Scientist: The binder is an antibody Fv covering a patch of strands, loops and helix on a PhnB-like domain-containing protein from Alcanivorax, where hydrophobic side chains lie among glutamates. Numbering runs sequentially along each chain.

Target: MSEVRLNPYLNFPGNCRDAFDFYAGVLQAEISFLITMGESPMANEVPAESHHHICHVCLEGEGIVLMGSDCPPETYEKPQGTIINVQAETTERAEAIFAALSDGGEIRMPMEETFWAKRFGMCIDRFGVPWMLNCDKPMP

Starting design: VH: QVQLVQSGAEVKKPGASVKVSCKAFGYTFTIYLMHWVRQAPGQGLEWVGWINPNTGLIRYAQKFQGRVTMTRDTSISTAYMELSRLRSDDTAVYYCARRNTETGELDGSWGQGTMVTVSS VL: DIQMTQSPSSVSASVGDRVTIACQASQYVFFPLNWYQQRPGKAPQLLIYKIFLLHSGVPSRFSGSGSGTDFTLTINSLQPEDFATYYCQQYKGLRYTFGGGTKLEIK

The predicted pose of the binder on its target:
């Protein structure tokens, strides 16, 4: 009954596995389930060269659920207007995660103190996924 | 080749604690979850929990929450499961098993099992 | 935790028979559903993973099916080595639950 849950679902143009291996390391989380197109009931409906593509993957950690799949590259659209927010409890953790996510990508706002956060930053990772890091200030 | 070698059989009285060890050989200990599963004589399989040997992160079955502690020593590639406040229905064979990251399940090596007998 | 209800608890059959074992989850289990075989005195061995994929070395007379909450293991043309106990197991959210088991006995 209280079973509605909300989590990001990410699409990739064929490199979902590489992205989720990367996210598992960065977020210290575990891939809880992965199934390829070739392992799925859809195997006979996709070309053999697409059988290694990810039909569904789930990454889970403390307070983290992230899901994703591959789509045909010709239908892929970069994420726009949506940003995944990561809340970190320490500035050290926030800096480490941001450095890892932004490596090989694009920094939109460098990690700095703001009026609401000890550290805040925004980036697009090497897979085109937008992120923000937030290490909150204590409330007055 | 992957091998998991467990500590020997234990006989305990109700109320005591037991700590079972599981030493890993033939693979990088820290990159796979280590599970503990038990089986009472003549009964089915029961998942106890897992530990991530790299981070120390744990997850326990609800039934064992508060009585089980899983730890590891990465310097000797060994996982441990400690169960406290033992009672007679904890009598079982306790297995360690490595998670297969390709399938997300326990198809890898299982340890030989450690019989824990709880009797007054 | 997700409960797995397995039926029947035991079944008697003859070599050559077709046997079907059912497993029902208390919640939706998308794909993380496995089947294990356990022979007396031995550790369990993986038989089927992700509902329907045969583990390496498993004969084709074994098959798995189902979706959502209802899952089935089928053994076509039973062989003498198939008399064992069978368990379903789910691992949604990295929380593992086994079914109660089905003991397959020779008639």
């Amino acid at each position: 009954m209280s079973e509605v849950r909300l989590n990001p679902y990410l699409n990739f143009p064929g490199n979902c596995r590489d992205a989720f291996d990367f996210y598992a390391g960065v977020l210290q989380a575990e891939i809880s389930f992965l199934i390829t197109m070739g392992e799925s009931p859809m195997a006979n409906e996709v070309p053999a060269e697409s059988h290694h593509h990810i039909c569904h993957v789930c990454l889970e950690g403390e307070g983290i659920v992230l899901m994703g799949s591959d789509c045909p590259p010709e239908t892929y659209e970069k994420p726009q207007g949506t940003i995944i927010n990561v809340q970190a409890e320490t500035t050290e953790r926030a800096e480490a995660i941001f450095a890892a996510l932004s490596d090989g990508g694009e920094i939109r706002m460098p990690m700095e103190e703001t009026f609401w956060a000890k550290r805040f930053g925004m980036c697009i990772d090497r897979f085109g996924v937008p992120w923000m890091l937030n290490c909150d200030k204590p409330m007055p | 080749q992957v091998q998991l070698v467990q500590s020997g059989a234990e006989v305990k009285k109700p109320g005591a604690s037991v700590k079972v060890s599981c030493k890993a050989f033939g693979y990088t200990f820290t990159i796979y979850l280590m599970h503990w599963v038990r089986q009472a004589p003549g009964q089915g399989l029961e998942w106890v929990g897992w530990i991530n040997p790299n981070t120390g992160l744990i997850r326990y079955a609800q039934k064992f929450q508060g009585r089980v502690t899983m730890t590891r020593d990465t310097s000797i590639s060994t996982a441990y499961m400690e169960l406290s406040r033992l009672r007679s229905d904890d009598t079982a064979v306790y297995y360690c098993a490595r998670r297969n990251t390709e399938t997300g399940e326990l198809d890898g090596s299982w340890g030989q099992g450690t019989m824990v007998t709880v009797s007054s | 935790d997700i409960q797995m209800t397995q039926s029947p608890s035991s079944v008697s059959a003859s070599v050559g028979d077709r046997v079907t074992i059912a497993c029902q989850a208390s919640q939706y289990v998308f794909f993380p559903l496995n089947w294990y075989q356990q022979r007396p005195g031995k550790a369990p061995q993986l038989l089927i993973y992700k509902i329907f994929l045969l583990h390496s070395g498993v004969p084709s007379r074994f098959s798995g099916s189902g979706s959502g909450t209802d899952f089935t293991l089928t053994i076509n043309s039973l062989q003498p080595e198939d008399f064992a106990t069978y368990y379903c197991q789910q691992y949604k959210g990295l929380r593992y639950t086994f079914g109660g088991g089905t003991k397959l006995e020779i008639k």

Colleague: The structures are computed, and every effect on binding is an estimate drawn from them, with no experimental test.

Scientist: Light-chain Y91, in CDR-L3, rests against target F33. Does the binder attach better after Y91F?

Colleague: No, it is predicted to attach less well, and its placement is uncertain. Phenylalanine keeps the ring, so the hydroxyl seems to matter, though the contacts don't show why.

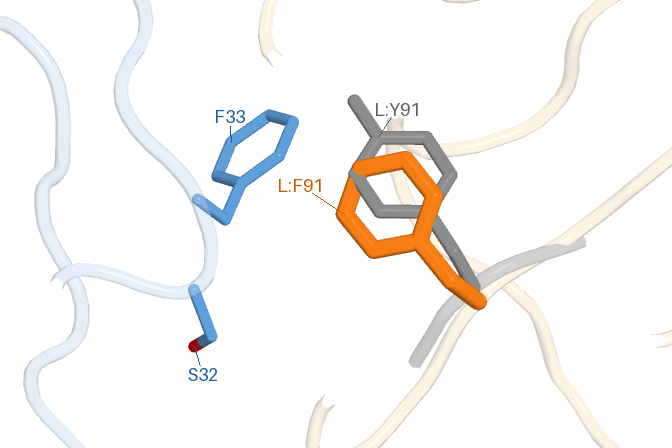
Light-chain Y91F beside target S32 and F33, with the old side chain gray, the new one orange and target residues blue. Dashes in these pictures mark polar contacts in a single prediction; a bond that most other predictions lack is treated as absent in the text.

Scientist: Heavy-chain R99, in CDR-H3, hydrogen-bonds to the backbone of target I31 and S32, while light-chain framework Y49 grazes target E39. True or false: heavy-chain R99K + light-chain Y49F weakens binding.

Colleague: True, predicted binding is weaker, with no reliable pose. Lysine may fail to reproduce the bonds of arginine's forked tip, but either substitution could be responsible.

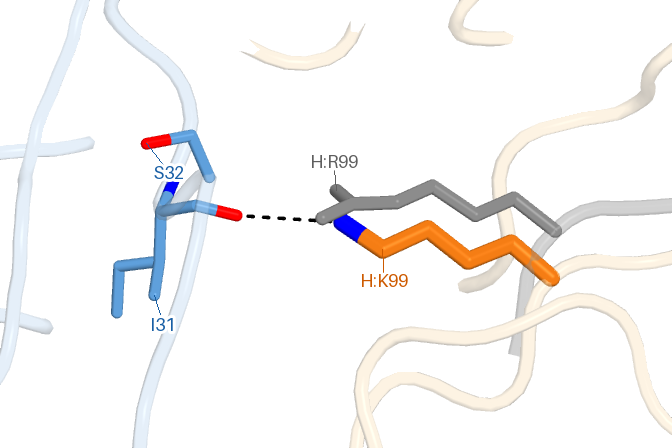
Heavy-chain R99K beside target I31 and S32.

Scientist: Light-chain K50, in CDR-L2, touches target F33 and I35, hydrogen-bonds to the L34 backbone and forms a salt bridge with E39. Is K50I bad news?

Colleague: Yes, it's bad news for predicted binding. The new contacts are uncertain, but isoleucine has no charged amine for those polar bonds, which probably explains the loss.

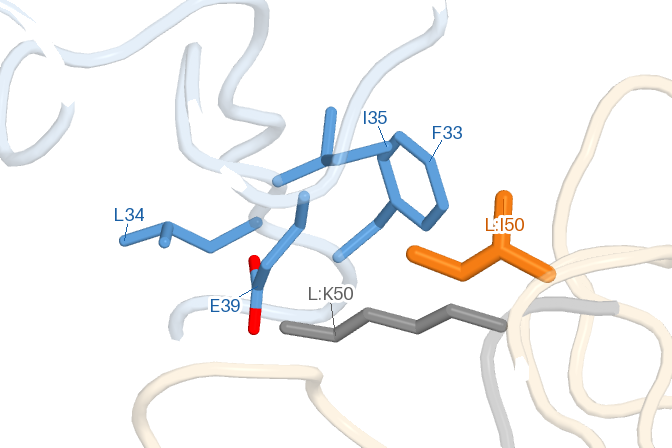
Light-chain K50I with target F33, L34, I35 and E39.

Scientist: In CDR-L3, light-chain G93 only brushes target E60, while light-chain Y91 meets target F33. Could Y91F + G93L give a tighter hold?

Colleague: No, the modelled hold is looser, without a clear pose. Y91F is unfavorable alone, so this says little about the leucine.

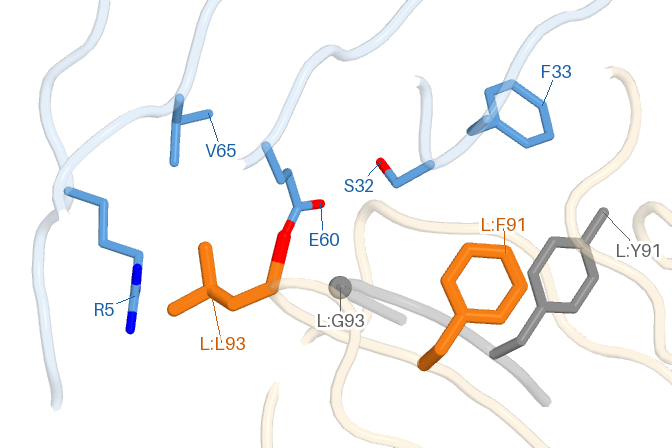
Light-chain Y91F + G93L with target R5, S32, F33, E60 and V65.

Scientist: Light-chain P32, in CDR-L1, also lies against target F33. Summarise the consequence of P32L.

Colleague: Reduced binding is predicted. No dependable arrangement emerges, but leucine may be too bulky so close to the target's ring.

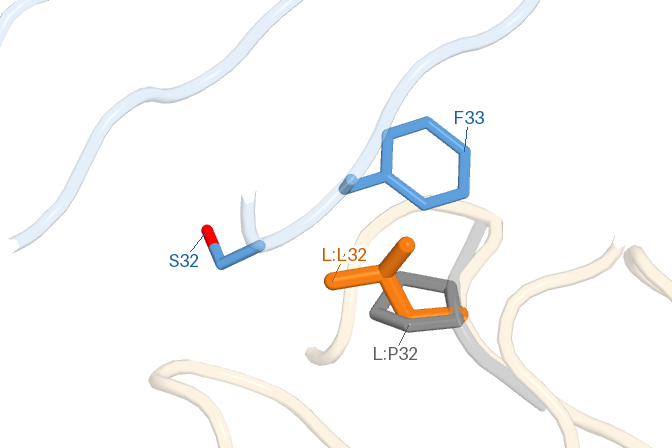
Light-chain P32L, laid onto the earlier design's pose, with target S32 and F33.

Scientist: Heavy-chain L57, in CDR-H2, has no consistent contact with the target. Any benefit from L57R?

Colleague: Yes, a predicted benefit, making this the best design so far. Arginine hydrogen-bonds to the backbone of target Q28 and forms a salt bridge with target E30, which heavy-chain W50 now touches too. The gain plausibly comes from reaching an acidic surface that leucine leaves unused. L57R carries forward.

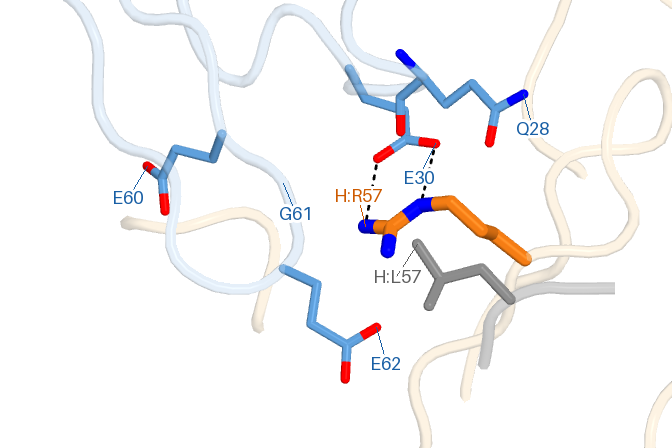
Heavy-chain L57R with target Q28, E30, E60, G61 and E62.

Scientist: With heavy-chain R57 now bonded to target Q28 and E30, does the binder attach better after R57W?

Colleague: No, it is predicted to attach about as before. Tryptophan lies against target E60, G61 and E62. Heavy-chain W50 and N52 lose their contacts with target E30, while heavy-chain R59 and R99 gain salt bridges to target E60 and E30, respectively. These exchanges appear to balance, and arginine stays.

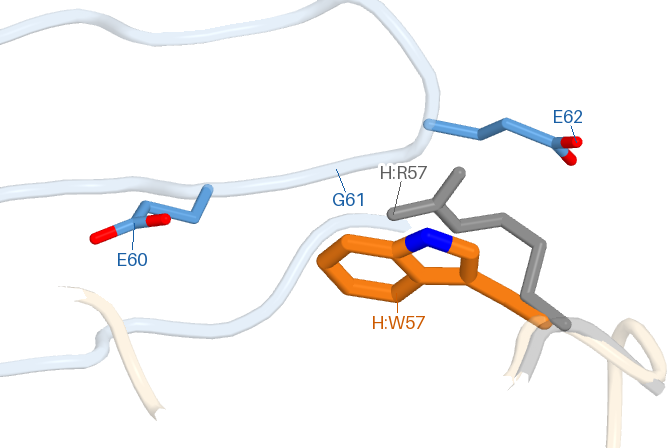
Heavy-chain R57W with target E60, G61 and E62, the old binder laid onto the new pose.

Scientist: Take that same arginine and the tyrosine against target F33. True or false: heavy-chain R57I + light-chain Y91F binds less well than the best design so far.

Colleague: True, far less well in the prediction, and the pose is unresolved. Isoleucine cannot make arginine's polar bonds, and Y91F is already unfavorable, so both may contribute.

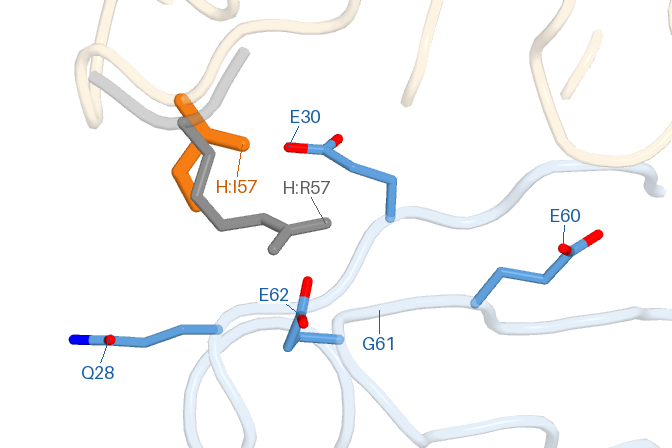
Heavy-chain R57I with target Q28, E30, E60, G61 and E62.

Scientist: Light-chain F52, in CDR-L2, leans on target P41, and light-chain L94, in CDR-L3, on target E30 and S32. Is F52M + L94I bad news?

Colleague: Yes, very bad news for computed binding, with no trustworthy placement. Both positions remain hydrophobic, so shape may matter: methionine lacks a flat ring, and isoleucine branches nearer the backbone. Their effects can't be separated.

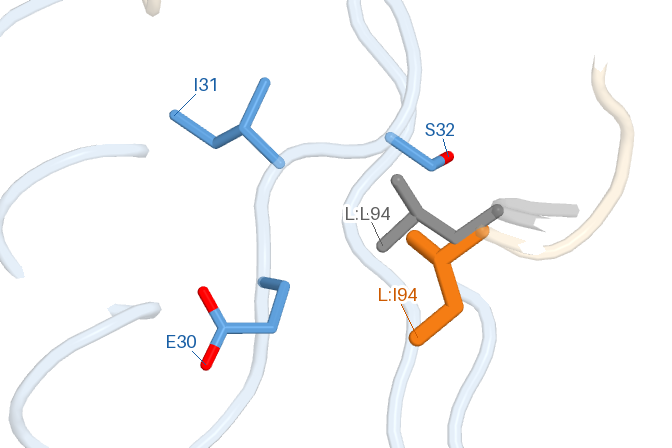
Light-chain L94I with target E30, I31 and S32.

Scientist: Back at light-chain Y91, against target F33, could Y91I tighten the hold?

Colleague: No, a far looser hold is predicted, and the geometry is uncertain. Since phenylalanine also falls short, hydrophobicity alone seems insufficient, and the position may need both ring and hydroxyl.

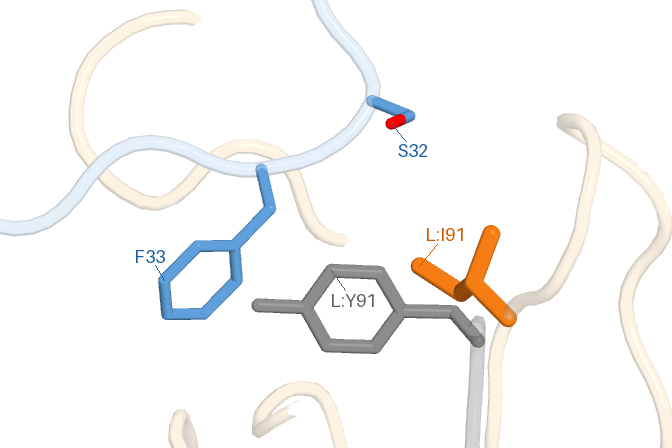
Light-chain Y91I beside target S32 and F33.

Scientist: Heavy-chain T55, in CDR-H2, just skims target E30. Summarise the consequence of T55I.

Colleague: Essentially unaltered binding in the model. Isoleucine settles against target Q28, but a hydrophobic touch on a polar loop residue apparently adds little. Threonine stays.

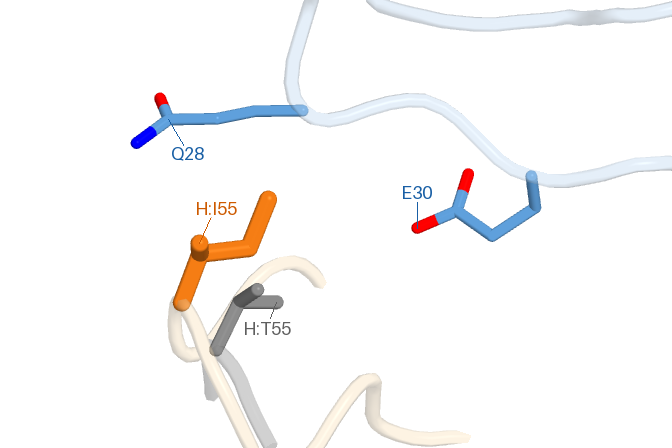
Heavy-chain T55I beside target Q28 and E30.

Scientist: Light-chain K50 spans target F33, L34, I35 and E39. Any benefit from K50L?

Colleague: None. It's a large predicted liability, leaving no convincing pose. Leucine and isoleucine both offer hydrocarbon without the amine, which suggests that the salt bridge and backbone bond are what this position needs.

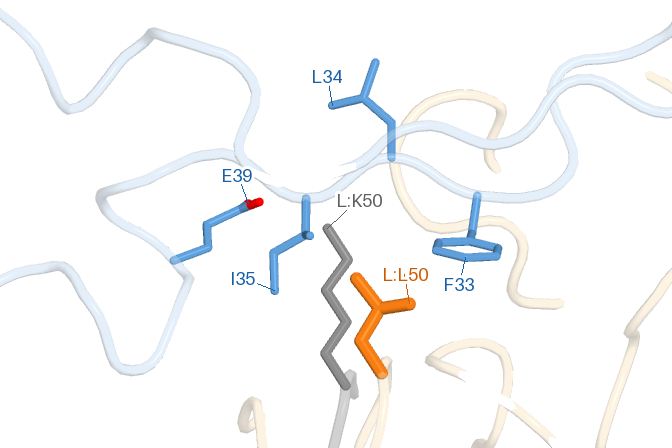
Light-chain K50L with target F33, L34, I35 and E39.

Scientist: Heavy-chain R99 bonds to the backbone of target I31 and S32. Does the binder attach better after R99H?

Colleague: No, it is predicted to attach far less well and can't be placed reliably. Histidine is shorter and mostly neutral, so it probably misses those bonds. This time the loss belongs to that position alone.

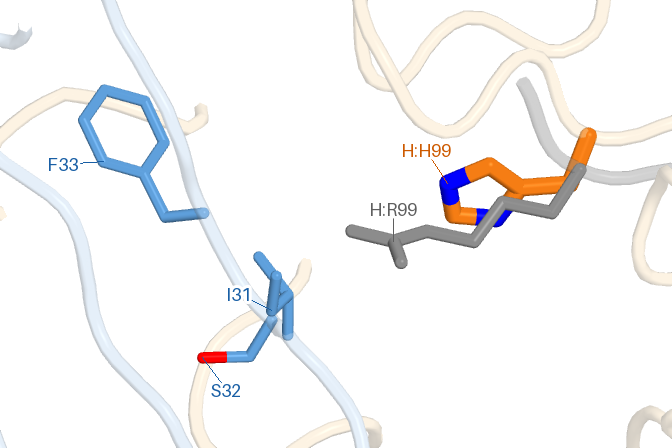
Heavy-chain R99H with target I31, S32 and F33.

Scientist: Light-chain P32 touches target F33. True or false: with P32A, binding falls below that of the best design so far.

Colleague: False; it is predicted to bind far better, and P32A carries forward. Alanine still touches target F33, and light-chain F30 now joins it, while light-chain K50 loses its contact with that ring. Given leucine's result, a small side chain seems to suit this spot. Removing proline's backbone constraint may also let the loop settle.

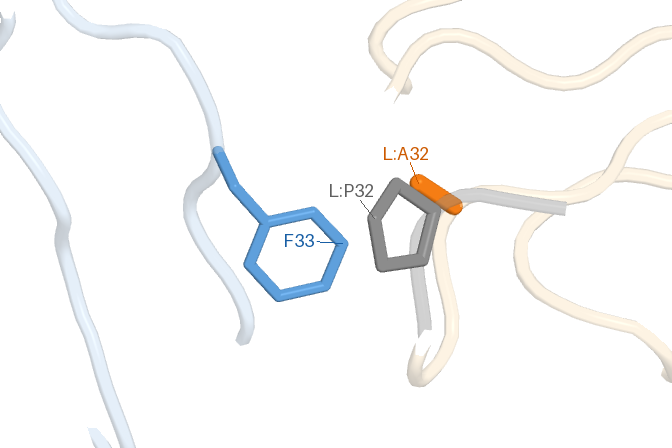
Light-chain P32A beside target F33.

Scientist: Heavy-chain I31, in CDR-H1, makes no lasting target contact, and light-chain F52 rests on target P41. Is heavy-chain I31K + light-chain F52Y bad news?

Colleague: No, it's good news for predicted binding, and both carry forward. Tyrosine trades the P41 contact for a hydrogen bond to the backbone of target E39. Lysine finds no regular partner, although its charge might suit this acidic target. The new bond is a plausible cause, but neither substitution is assessed alone.

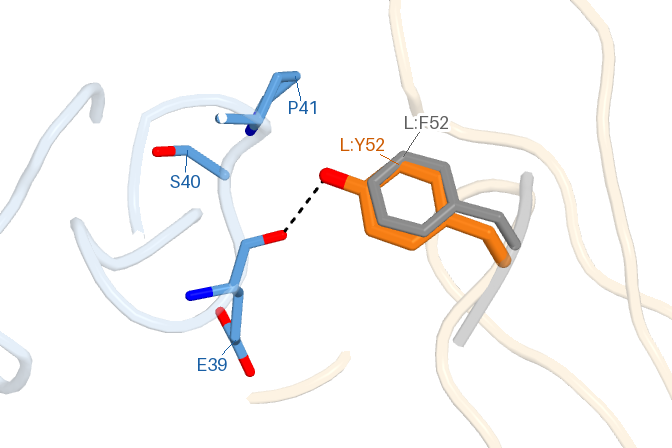
Light-chain F52Y with target E39, S40 and P41.

Scientist: Heavy-chain T101, in CDR-H3, sits against target I31. Could T101I give a tighter hold?

Colleague: No, the modelled hold stays similar. Isoleucine meets the same residue, so threonine may already supply the useful contact. Threonine stays.

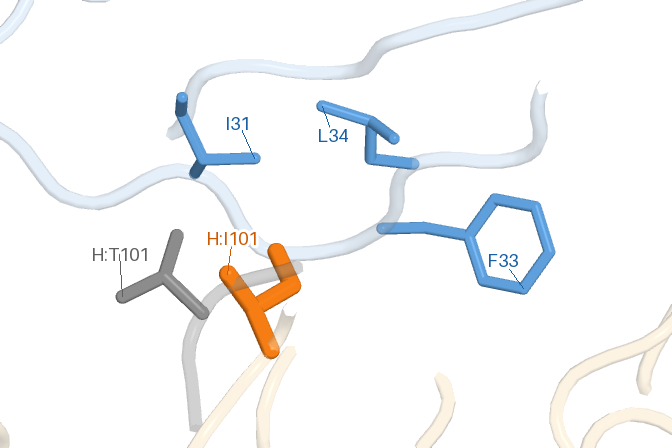
Heavy-chain T101I with target I31, F33 and L34.

Scientist: Light-chain F30, in CDR-L1, now presses against target F33. Summarise the consequence of F30V.

Colleague: Reduced binding is predicted, so phenylalanine stays. Valine keeps no stable contact with the target, probably because it is too short to reach that ring.

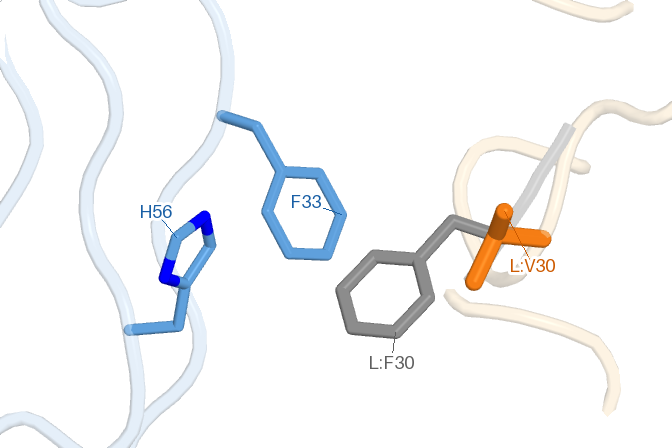
Light-chain F30V beside target F33 and H56.

Scientist: Which design is best overall?

Colleague: The one with heavy-chain I31K + L57R and light-chain P32A + F52Y, which is predicted to bind far better than the start and has a confidently modelled interface.

Its sequence: VH: QVQLVQSGAEVKKPGASVKVSCKAFGYTFTKYLMHWVRQAPGQGLEWVGWINPNTGRIRYAQKFQGRVTMTRDTSISTAYMELSRLRSDDTAVYYCARRNTETGELDGSWGQGTMVTVSS VL: DIQMTQSPSSVSASVGDRVTIACQASQYVFFALNWYQQRPGKAPQLLIYKIYLLHSGVPSRFSGSGSGTDFTLTINSLQPEDFATYYCQQYKGLRYTFGGGTKLEIK

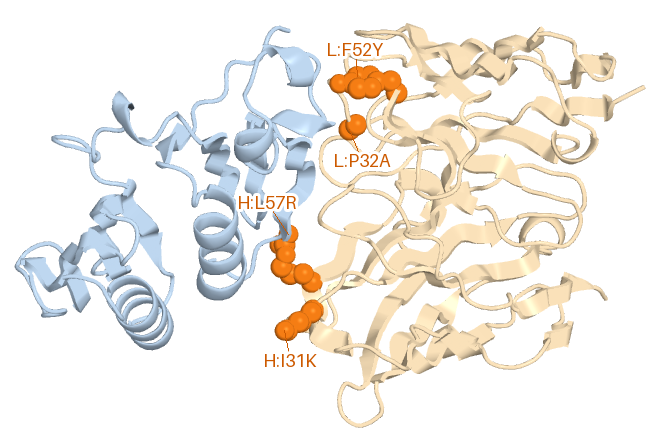
The whole final complex, with the target pale blue, the binder pale orange and side chains that differ from the start as orange spheres.

Scientist: What does this target want from a binder?

Colleague: The predictions favor aromatic rings around target F33, supplied by light-chain F30, F31 and Y91, with a small alanine at light-chain 32. They also favor long, positive side chains: light-chain K50 for target E39 and the L34 backbone, and heavy-chain R99 for the backbone of target I31 and S32.

Heavy-chain 57 does better with a side chain that reaches the target, whether arginine pairing with E30 or tryptophan lying along E60 to E62. Light-chain Y52 and heavy-chain K31 are favored as a pair, whereas isoleucine at heavy-chain 55 or 101 makes little difference.

The predictions argue against leucine at light-chain 32, valine at light-chain 30, purely hydrophobic replacements for light-chain K50 or Y91, and histidine at heavy-chain 99. They also caution against assuming that similar side chains are interchangeable, since even light-chain Y91F and F52M + L94I weaken modelled binding.